# Fitting a minibinder to a prephenate dehydrogenase dimerization domain

The surface our binder covers has two parts: an exposed strand near the start of the target chain, and a neighbouring group of helices. The target is a prephenate dehydrogenase dimerization domain-containing protein from Pseudomonadota.

Target sequence: SALGATVLRMRPHNHDAAFAAVSHLPHLLAFAYFQAIAEQPAAKDYLSLAGPGFRDFTRIAAGEPAVWRDILLANKHEVLAQSKRFRTMLDQL

Starting minibinder, 63 residues: MSDLKVSPDYVFIVTLPSGRRLTQHAPTIRYRWYVYEKDGRTRPLEGDPETVDEAIELAERLQ

A model of the two together, with the target as the first chain:
Amino acid sequence: SALGATVLRMRPHNHDAAFAAVSHLPHLLAFAYFQAIAEQPAAKDYLSLAGPGFRDFTRIAAGEPAVWRDILLANKHEVLAQSKRFRTMLDQL
Amino acid sequence: MSDLKVSPDYVFIVTLPSGRRLTQHAPTIRYRWYVYEKDGRTRPLEGDPETVDEAIELAERLQ
């Protein structure tokens, strides 16, 4: 194996649940957030004002959309569950 | 130690010293390998590696 590589082994269900929370949902949110701004008539003006916080938050939205669509669809049930938790928390803020 | 073999019973998450990460995000029939690049890209591996070491080798050849 490669020098210094760390390898974790997980049952598929545990992997899918964990990665929906800390990988898949963040990518979905970054894509959706960027798209919601990009659809606005003033999007170019707003984006010209973007600072490092916006860029950091949306950096992962630069990935290949087809790759992420496949990943999100493959884990749809867990991703939708995490999305619901996220929306609930937004409503409570 | 012996190479870790791909199996339908487990998925592997590999963190390389470079900071790149390989993981499987599977369709129901077969787990596909992806490389999470430090620049934010997520790139699929082509091929069907039978071991974790083979997956690492494929990732290292990716430009």

Every structure and every verdict on binding here comes from computation rather than experiment.

The starting binder lays its first strand alongside the target's, with backbone hydrogen bonds from binder Val11, Ile13 and Thr15 to target Met10, Leu8 and Thr6. Its other strands reach the helices. Each candidate makes several swaps in the incumbent, the best design so far, and is compared with it. Swaps always name binder residues.

## Asp9→Gly + His25→Tyr

True or false: with these swaps, the binder no longer binds as well as the incumbent.

Result: True, it is predicted to bind less well. In the incumbent, loop residue Asp9 makes a backbone hydrogen bond to target Arg11, while His25, on the second strand, hydrogen-bonds to target His24 and rests against target Phe19 and Ile71. The candidate has no reliable pose. Glycine may loosen the loop, or tyrosine may crowd the site.

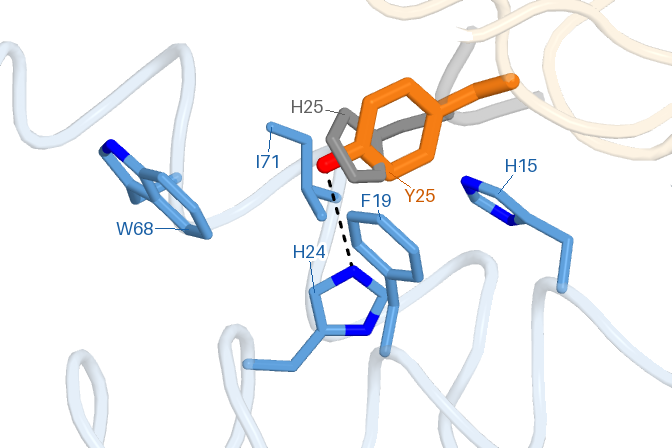
His25→Tyr near target Phe19, His24 and Ile71, with the old side chain gray, the new one orange and target residues blue. These views use one predicted model apiece and draw its polar contacts as dashes; only those that persist from model to model count as bonds in the text.

## Tyr10→Val + Gln24→Thr + Gln63→Arg

Would these swaps make the binder better?

Result: Probably not; predicted binding looks unchanged. Loop residue Tyr10 lies against target Arg9 and Arg11, whereas the smaller valine reaches only Arg9. Thr24 lacks Gln24's backbone hydrogen bond to target His15, and binder position 63 stays out of contact. These losses seem affordable, and the incumbent stays.

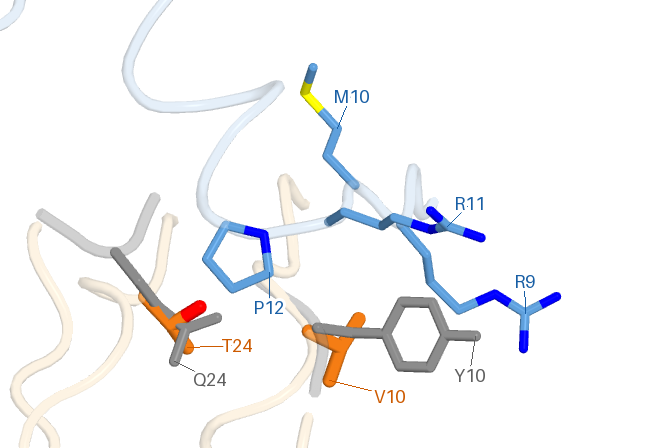
Tyr10→Val and Gln24→Thr, with target Arg9 through Pro12.

## Tyr10→Asp + Thr23→Asp + Gln24→Ser

Can you tell me whether this combination improves or worsens binding?

Result: It improves predicted binding, and all three swaps carry forward. Asp10 gives up target Arg11 but stays against target Arg9, where a negative charge plausibly helps. On the second strand, Asp23 keeps threonine's hydrogen bond to target His15 and now also presses against it. Ser24 has no lasting contact. The aspartates offer the likelier explanation, though neither is tested alone.

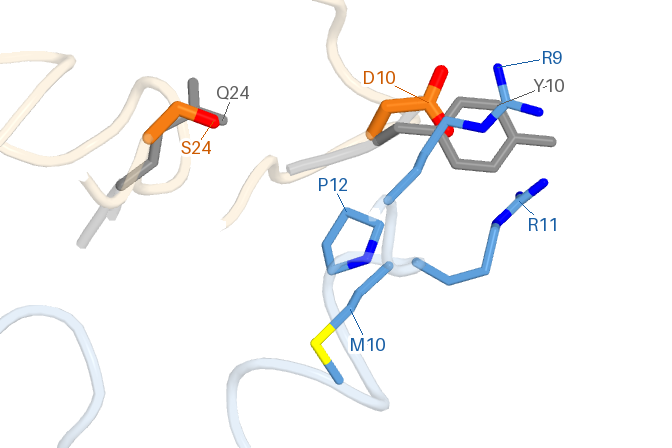
Tyr10→Asp and Gln24→Ser, with target Arg9 through Pro12.

## Pro8→Met + Thr15→Leu + Pro17→Gln + Tyr34→Val

What consequence do these swaps have for binding?

Result: Predicted binding becomes much weaker, with no dependable pose. In the incumbent, Thr15 pairs with target Thr6, Pro17 sits against target Gly4, and Tyr34 covers target Val67 and Ile71. Pro8 only grazes target Pro12. Removing two loop-stiffening prolines and a broad aromatic ring could disturb both parts of the interface.

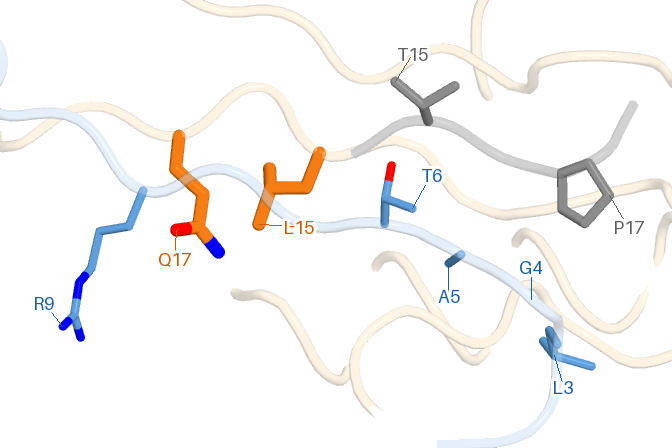
Pro17→Gln and Thr15→Leu laid onto the incumbent's pose, near target Gly4, Ala5 and Thr6.

## Phe12→Glu + Arg30→Ile + Val52→Gln

True or false: this candidate no longer binds as well as the incumbent.

Result: True, it is expected to bind far less well, and it cannot be placed with confidence. Phe12, in the pairing strand, lies against target Arg9, while Arg30 and the helix residue Val52 just brush target Asp70 and Val7. Glutamate might seem a natural partner for arginine, but it lacks the ring's flat surface and is poorer at forming strands.

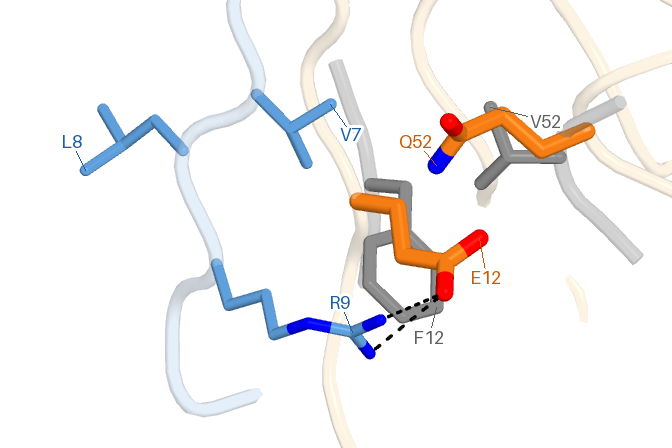
Phe12→Glu and Val52→Gln beside target Val7, Leu8 and Arg9.

## Met1→Asn + His25→Ile + Thr42→Tyr

Would these swaps give a better binder?

Result: Probably not; predicted binding looks worse. Ile25 settles against target His15, which histidine only skims, and Asn1 gives up a faint contact with target Ser1. On the fourth strand, Tyr42 retains threonine's contact with target Trp68 and adds target Ile71. However, binder Tyr36 loses Trp68, suggesting that the new ring displaces a useful neighbour.

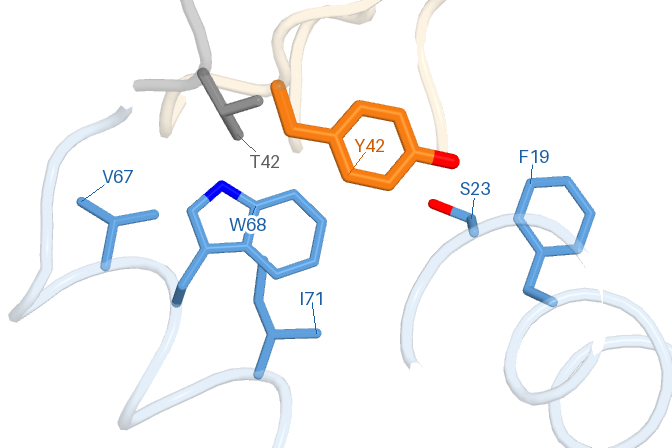
Thr42→Tyr beside target Val67, Trp68 and Ile71.

## Val11→Leu + Ile13→Val

Does this pair improve or worsen binding?

Result: It improves predicted binding and gives us a new incumbent. Both positions keep their backbone bonds to the target strand. Leu11 still meets target Pro12 and His15, while the shorter Val13 keeps target Phe19 but leaves His15.

The gains appear elsewhere: binder Asp23 reaches target Phe19, Ser24 makes a backbone hydrogen bond to target His15, and Ile29 meets target Asp70. Redistributing bulk along the strand may let the binder seat differently.

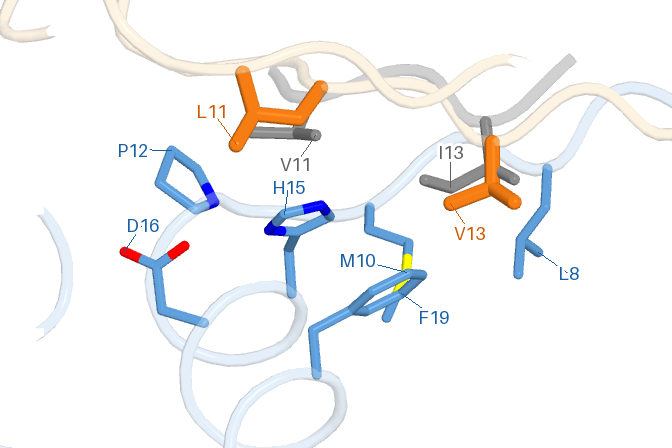
Val11→Leu and Ile13→Val beside target Met10, Pro12, His15 and Phe19.

## Pro8→Glu + Phe12→Glu + Gly40→Asp

What do these swaps do to binding?

Result: Binding is predicted to become much weaker, and no trustworthy pose emerges. In the incumbent, Pro8 lies lightly on target Pro12, and Gly40 on target Arg59 and Ile60. Glutamate again replaces the ring against target Arg9, which strengthens suspicion of that swap, although losing proline or glycine could also distort the backbone.

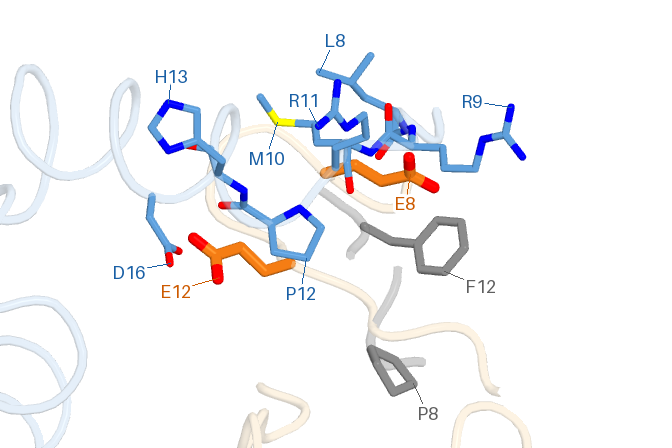
Phe12→Glu and Pro8→Glu laid onto the incumbent's pose, near target Arg9 and Pro12.

## Leu11→Val + Arg30→Ile

True or false: with this pair, the binder falls short of the incumbent.

Result: True, it is predicted to bind less well. Val11 keeps leucine's partners, but Ile30 loses arginine's light contact with target Asp70, along with any charge attraction. The recently gained contacts of binder Asp23, Ser24 and Ile29 vanish. Binder Leu4 gains target Val7 and Thr42 gains a hydrogen bond to target Trp68, apparently without compensating.

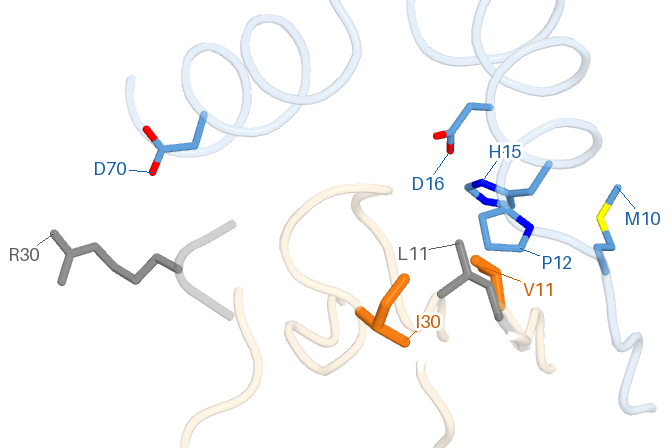
Leu11→Val and Arg30→Ile, with target Pro12, His15 and Asp70.

## Ser24→Glu + Tyr34→Ile + Gly40→Ser + Arg41→Asp

Would this set make the binder better?

Result: Probably not; it looks far worse in the prediction, with no convincing pose. In the incumbent, Ser24 bonds through its backbone to target His15, while Gly40 and Arg41 offer little contact. Tyr34, on the third strand, spans target Val67 and Ile71. Isoleucine, like valine earlier, may be too short to do so, though neither is tested alone.

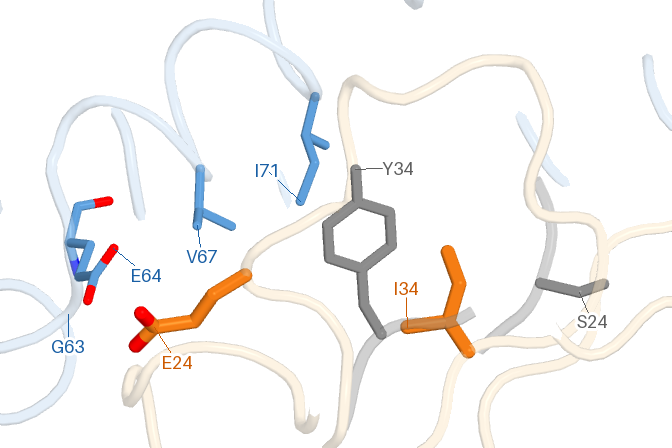
Tyr34→Ile and Ser24→Glu laid onto the incumbent's pose, with target Glu64, Val67 and Ile71.

## Phe12→Tyr + Ile29→Ala + Glu60→Gln

Can you tell whether these swaps help or hurt binding?

Result: Neither; the prediction looks neutral, so the incumbent stays. Tyr12 preserves an aromatic ring against target Arg9. In the loop, Ile29 contacts target Asp70, Ile71 and Ala74, whereas alanine only just reaches Ala74, which suggests that this packing is dispensable here. Binder position 60 remains off the interface.

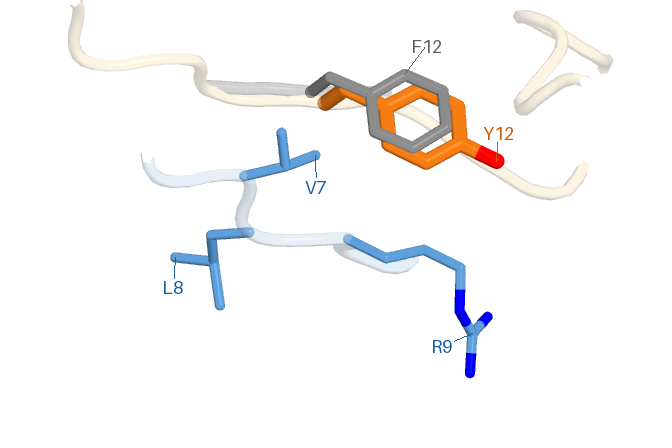
Phe12→Tyr beside target Val7, Leu8 and Arg9.

## Asp9→Glu + Val13→Ile + Asp39→Asn + Glu60→Gly

What consequence does this combination have for binding?

Result: Essentially none is predicted, and the swaps are dropped. Glu9 turns a glancing contact with target Arg11 into packing and a backbone hydrogen bond. Ile13 adds packing against target Leu8, Met10 and His15, and Asn39 bonds through its backbone to target Arg59. Gly60 makes no contact, while binder Arg41 gains a salt bridge to target Glu64. The contacts do not explain the tie.

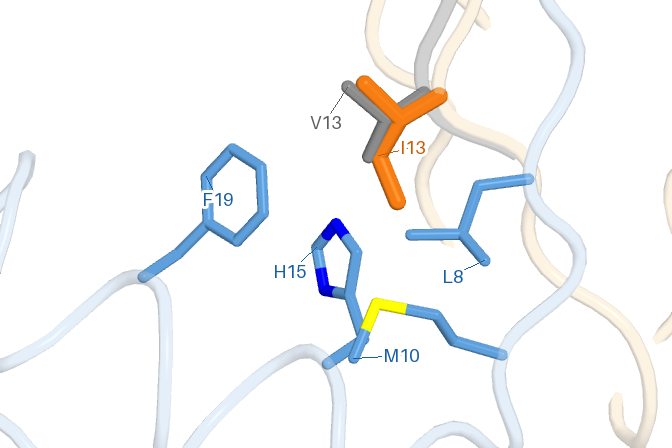
Val13→Ile among target Leu8, Met10, His15 and Phe19.

## Asp9→Lys + Phe12→His + Lys38→Val

True or false: these swaps leave the binder behind the incumbent.

Result: True, predicted binding is weaker. His12 keeps target Arg9 and adds target Val7, and Val38 newly brushes target Arg59, while binder Ile29 loses target Asp70. Lys9 makes the same faint contacts as aspartate but puts a positive charge near target Arg11. Repulsion there, or the smaller, more polar ring at binder position 12, could be responsible.

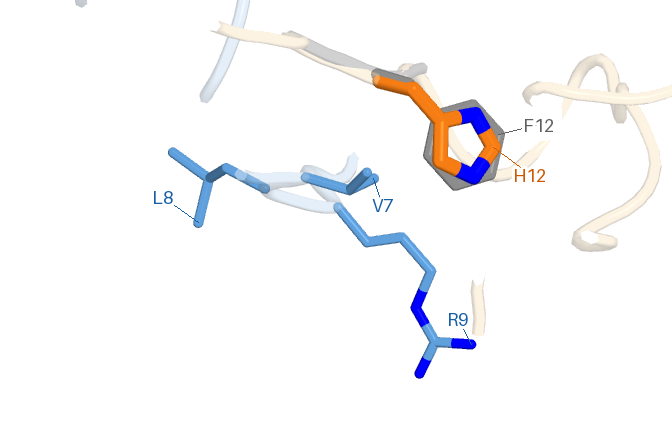
Phe12→His beside target Val7, Leu8 and Arg9.

## Leu11→Val + Thr15→His + His25→Met + Pro27→Val

Would these swaps improve the binder?

Result: Probably, yes; predicted binding is stronger, and all four carry forward. Val11 adds packing against target Met10, and binder His15 preserves the backbone pairing with target Thr6. Flexible Met25 settles onto target Ile71, which histidine hardly reaches, and Val27 makes a new loop contact with target Ala74.

Binder Ile29 trades target Ile71 for Leu73, and Ala26 reaches target Pro12, although Asp23 leaves target Phe19 and Ser24 loses its hydrogen bond. Better nonpolar coverage of the helix is a plausible cause. Leu11→Val also appears in an earlier, weaker candidate, so its companions matter.

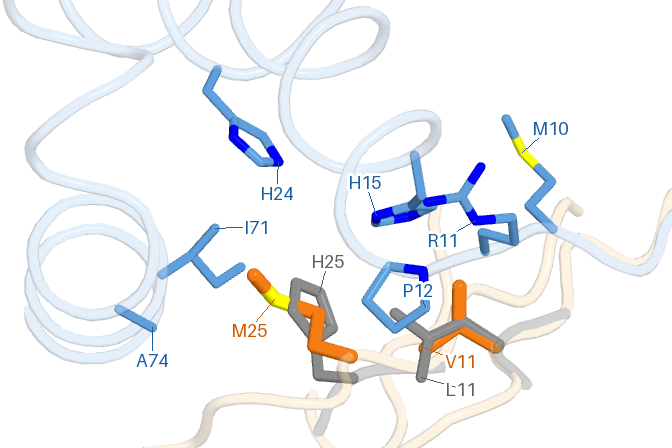
Leu11→Val and His25→Met, with target Met10, Pro12, His15 and Ile71.

## Asp9→Trp + Pro17→Thr + Glu60→Ser

Do these swaps improve or worsen binding?

Result: They greatly worsen predicted binding, leaving the pose uncertain. In the incumbent, Asp9 skims target Met10 through Pro12, Glu60 grazes target Ser1, and Pro17 rests on target Gly4. Tryptophan may overfill its loop, or threonine may lack the rigidity that proline supplies just beyond the pairing strand.

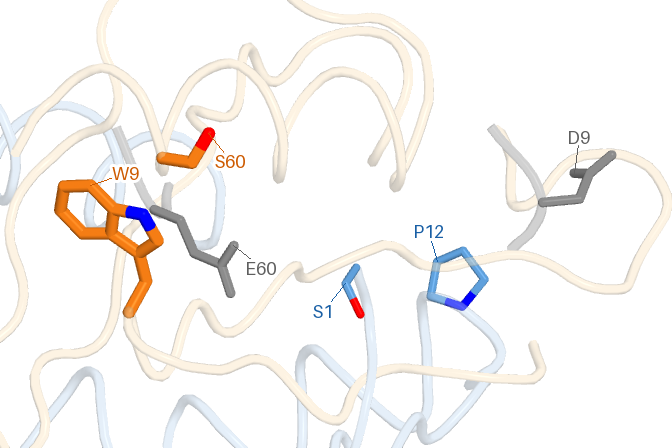
Asp9→Trp and Glu60→Ser laid onto the incumbent's pose, near target Ser1 and Pro12.

## Asp9→Ile + His15→Leu + Arg41→Gln + Thr42→Ile

How does this set affect binding?

Result: Predicted binding becomes much weaker, without a reliable pose. In the incumbent, Asp9 makes only light contacts and Arg41 no lasting ones. Binder His15 pairs with target Thr6 through its backbone, which leucine could also do. Thr42, however, both touches and hydrogen-bonds to target Trp68, and isoleucine has no hydroxyl to offer. That is one possible cause among several.

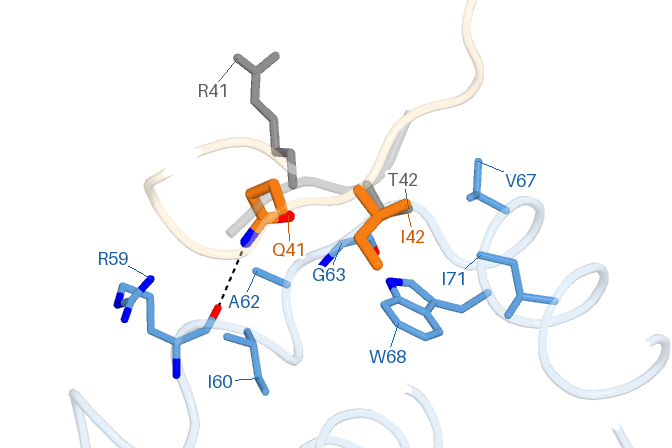
Thr42→Ile and Arg41→Gln laid onto the incumbent's pose, near target Arg59, Val67 and Trp68.

## Met1→Leu + Thr42→Val

True or false: with this pair, the binder no longer matches the incumbent.

Result: True, it is predicted to bind far less well and has no credible pose. Met1 has no lasting target contact, so suspicion falls mainly on position 42. Valine has nearly threonine's shape but puts a methyl in place of its hydroxyl. The hydrogen bond to target Trp68 therefore seems important, although the swap is not isolated.

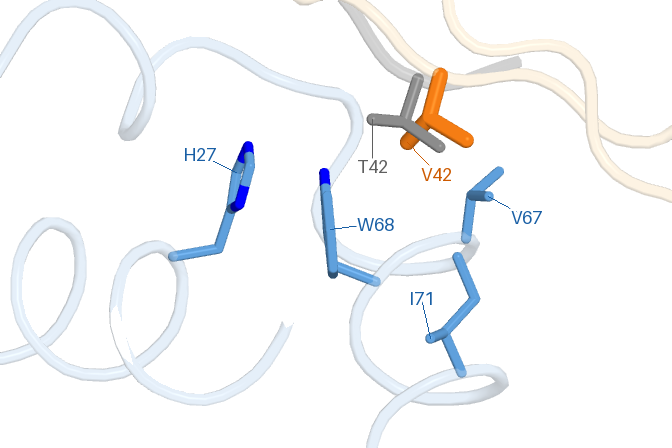
Thr42→Val near target His27, Val67, Trp68 and Ile71.

## The design as a whole

The best design carries Tyr10→Asp + Ile13→Val + Thr15→His + Thr23→Asp + Gln24→Ser + His25→Met + Pro27→Val, with position 11 back at valine. It is predicted to bind far better than the start, and its modelled interface is confident.

Final sequence: MSDLKVSPDDVFVVHLPSGRRLDSMAVTIRYRWYVYEKDGRTRPLEGDPETVDEAIELAERLQ

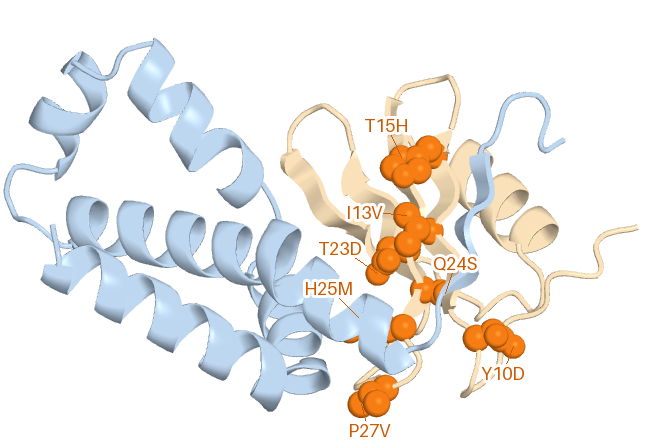
The final complex, with the target pale blue, the binder pale orange and the side chains that differ from the start as orange spheres.

## What this target wants from a binder

The predictions favor a strand paired with target Met10, Leu8 and Thr6 through binder positions 11, 13 and 15. Valine or a similar aliphatic residue suits 11 and 13, beside target Pro12, His15 and Phe19. Threonine or histidine fits 15, followed by Pro17 against target Gly4.

Around target Arg9, they favor phenylalanine or tyrosine at binder position 12 and aspartate at 10, which forms a salt bridge in the final model. Binder Asp23 supplies a hydrogen bond to target His15.

On the helical surface, they favor nonpolar cover: binder Met25 on target Ile71, Val27 on target Ala74, and Tyr34 across target Val67 and Ile71. Target Trp68 is best served by binder Tyr36 and the small, hydroxyl-bearing Thr42.

Since swaps come in groups, the warnings are inferences. The predictions disfavor glutamate at binder position 12, leucine at 15, isoleucine at 30, short branched residues at 34, nonacidic residues at 9, and replacing Pro8, Pro17, Gly40 or Thr42. Extra contacts alone do not guarantee stronger predicted binding.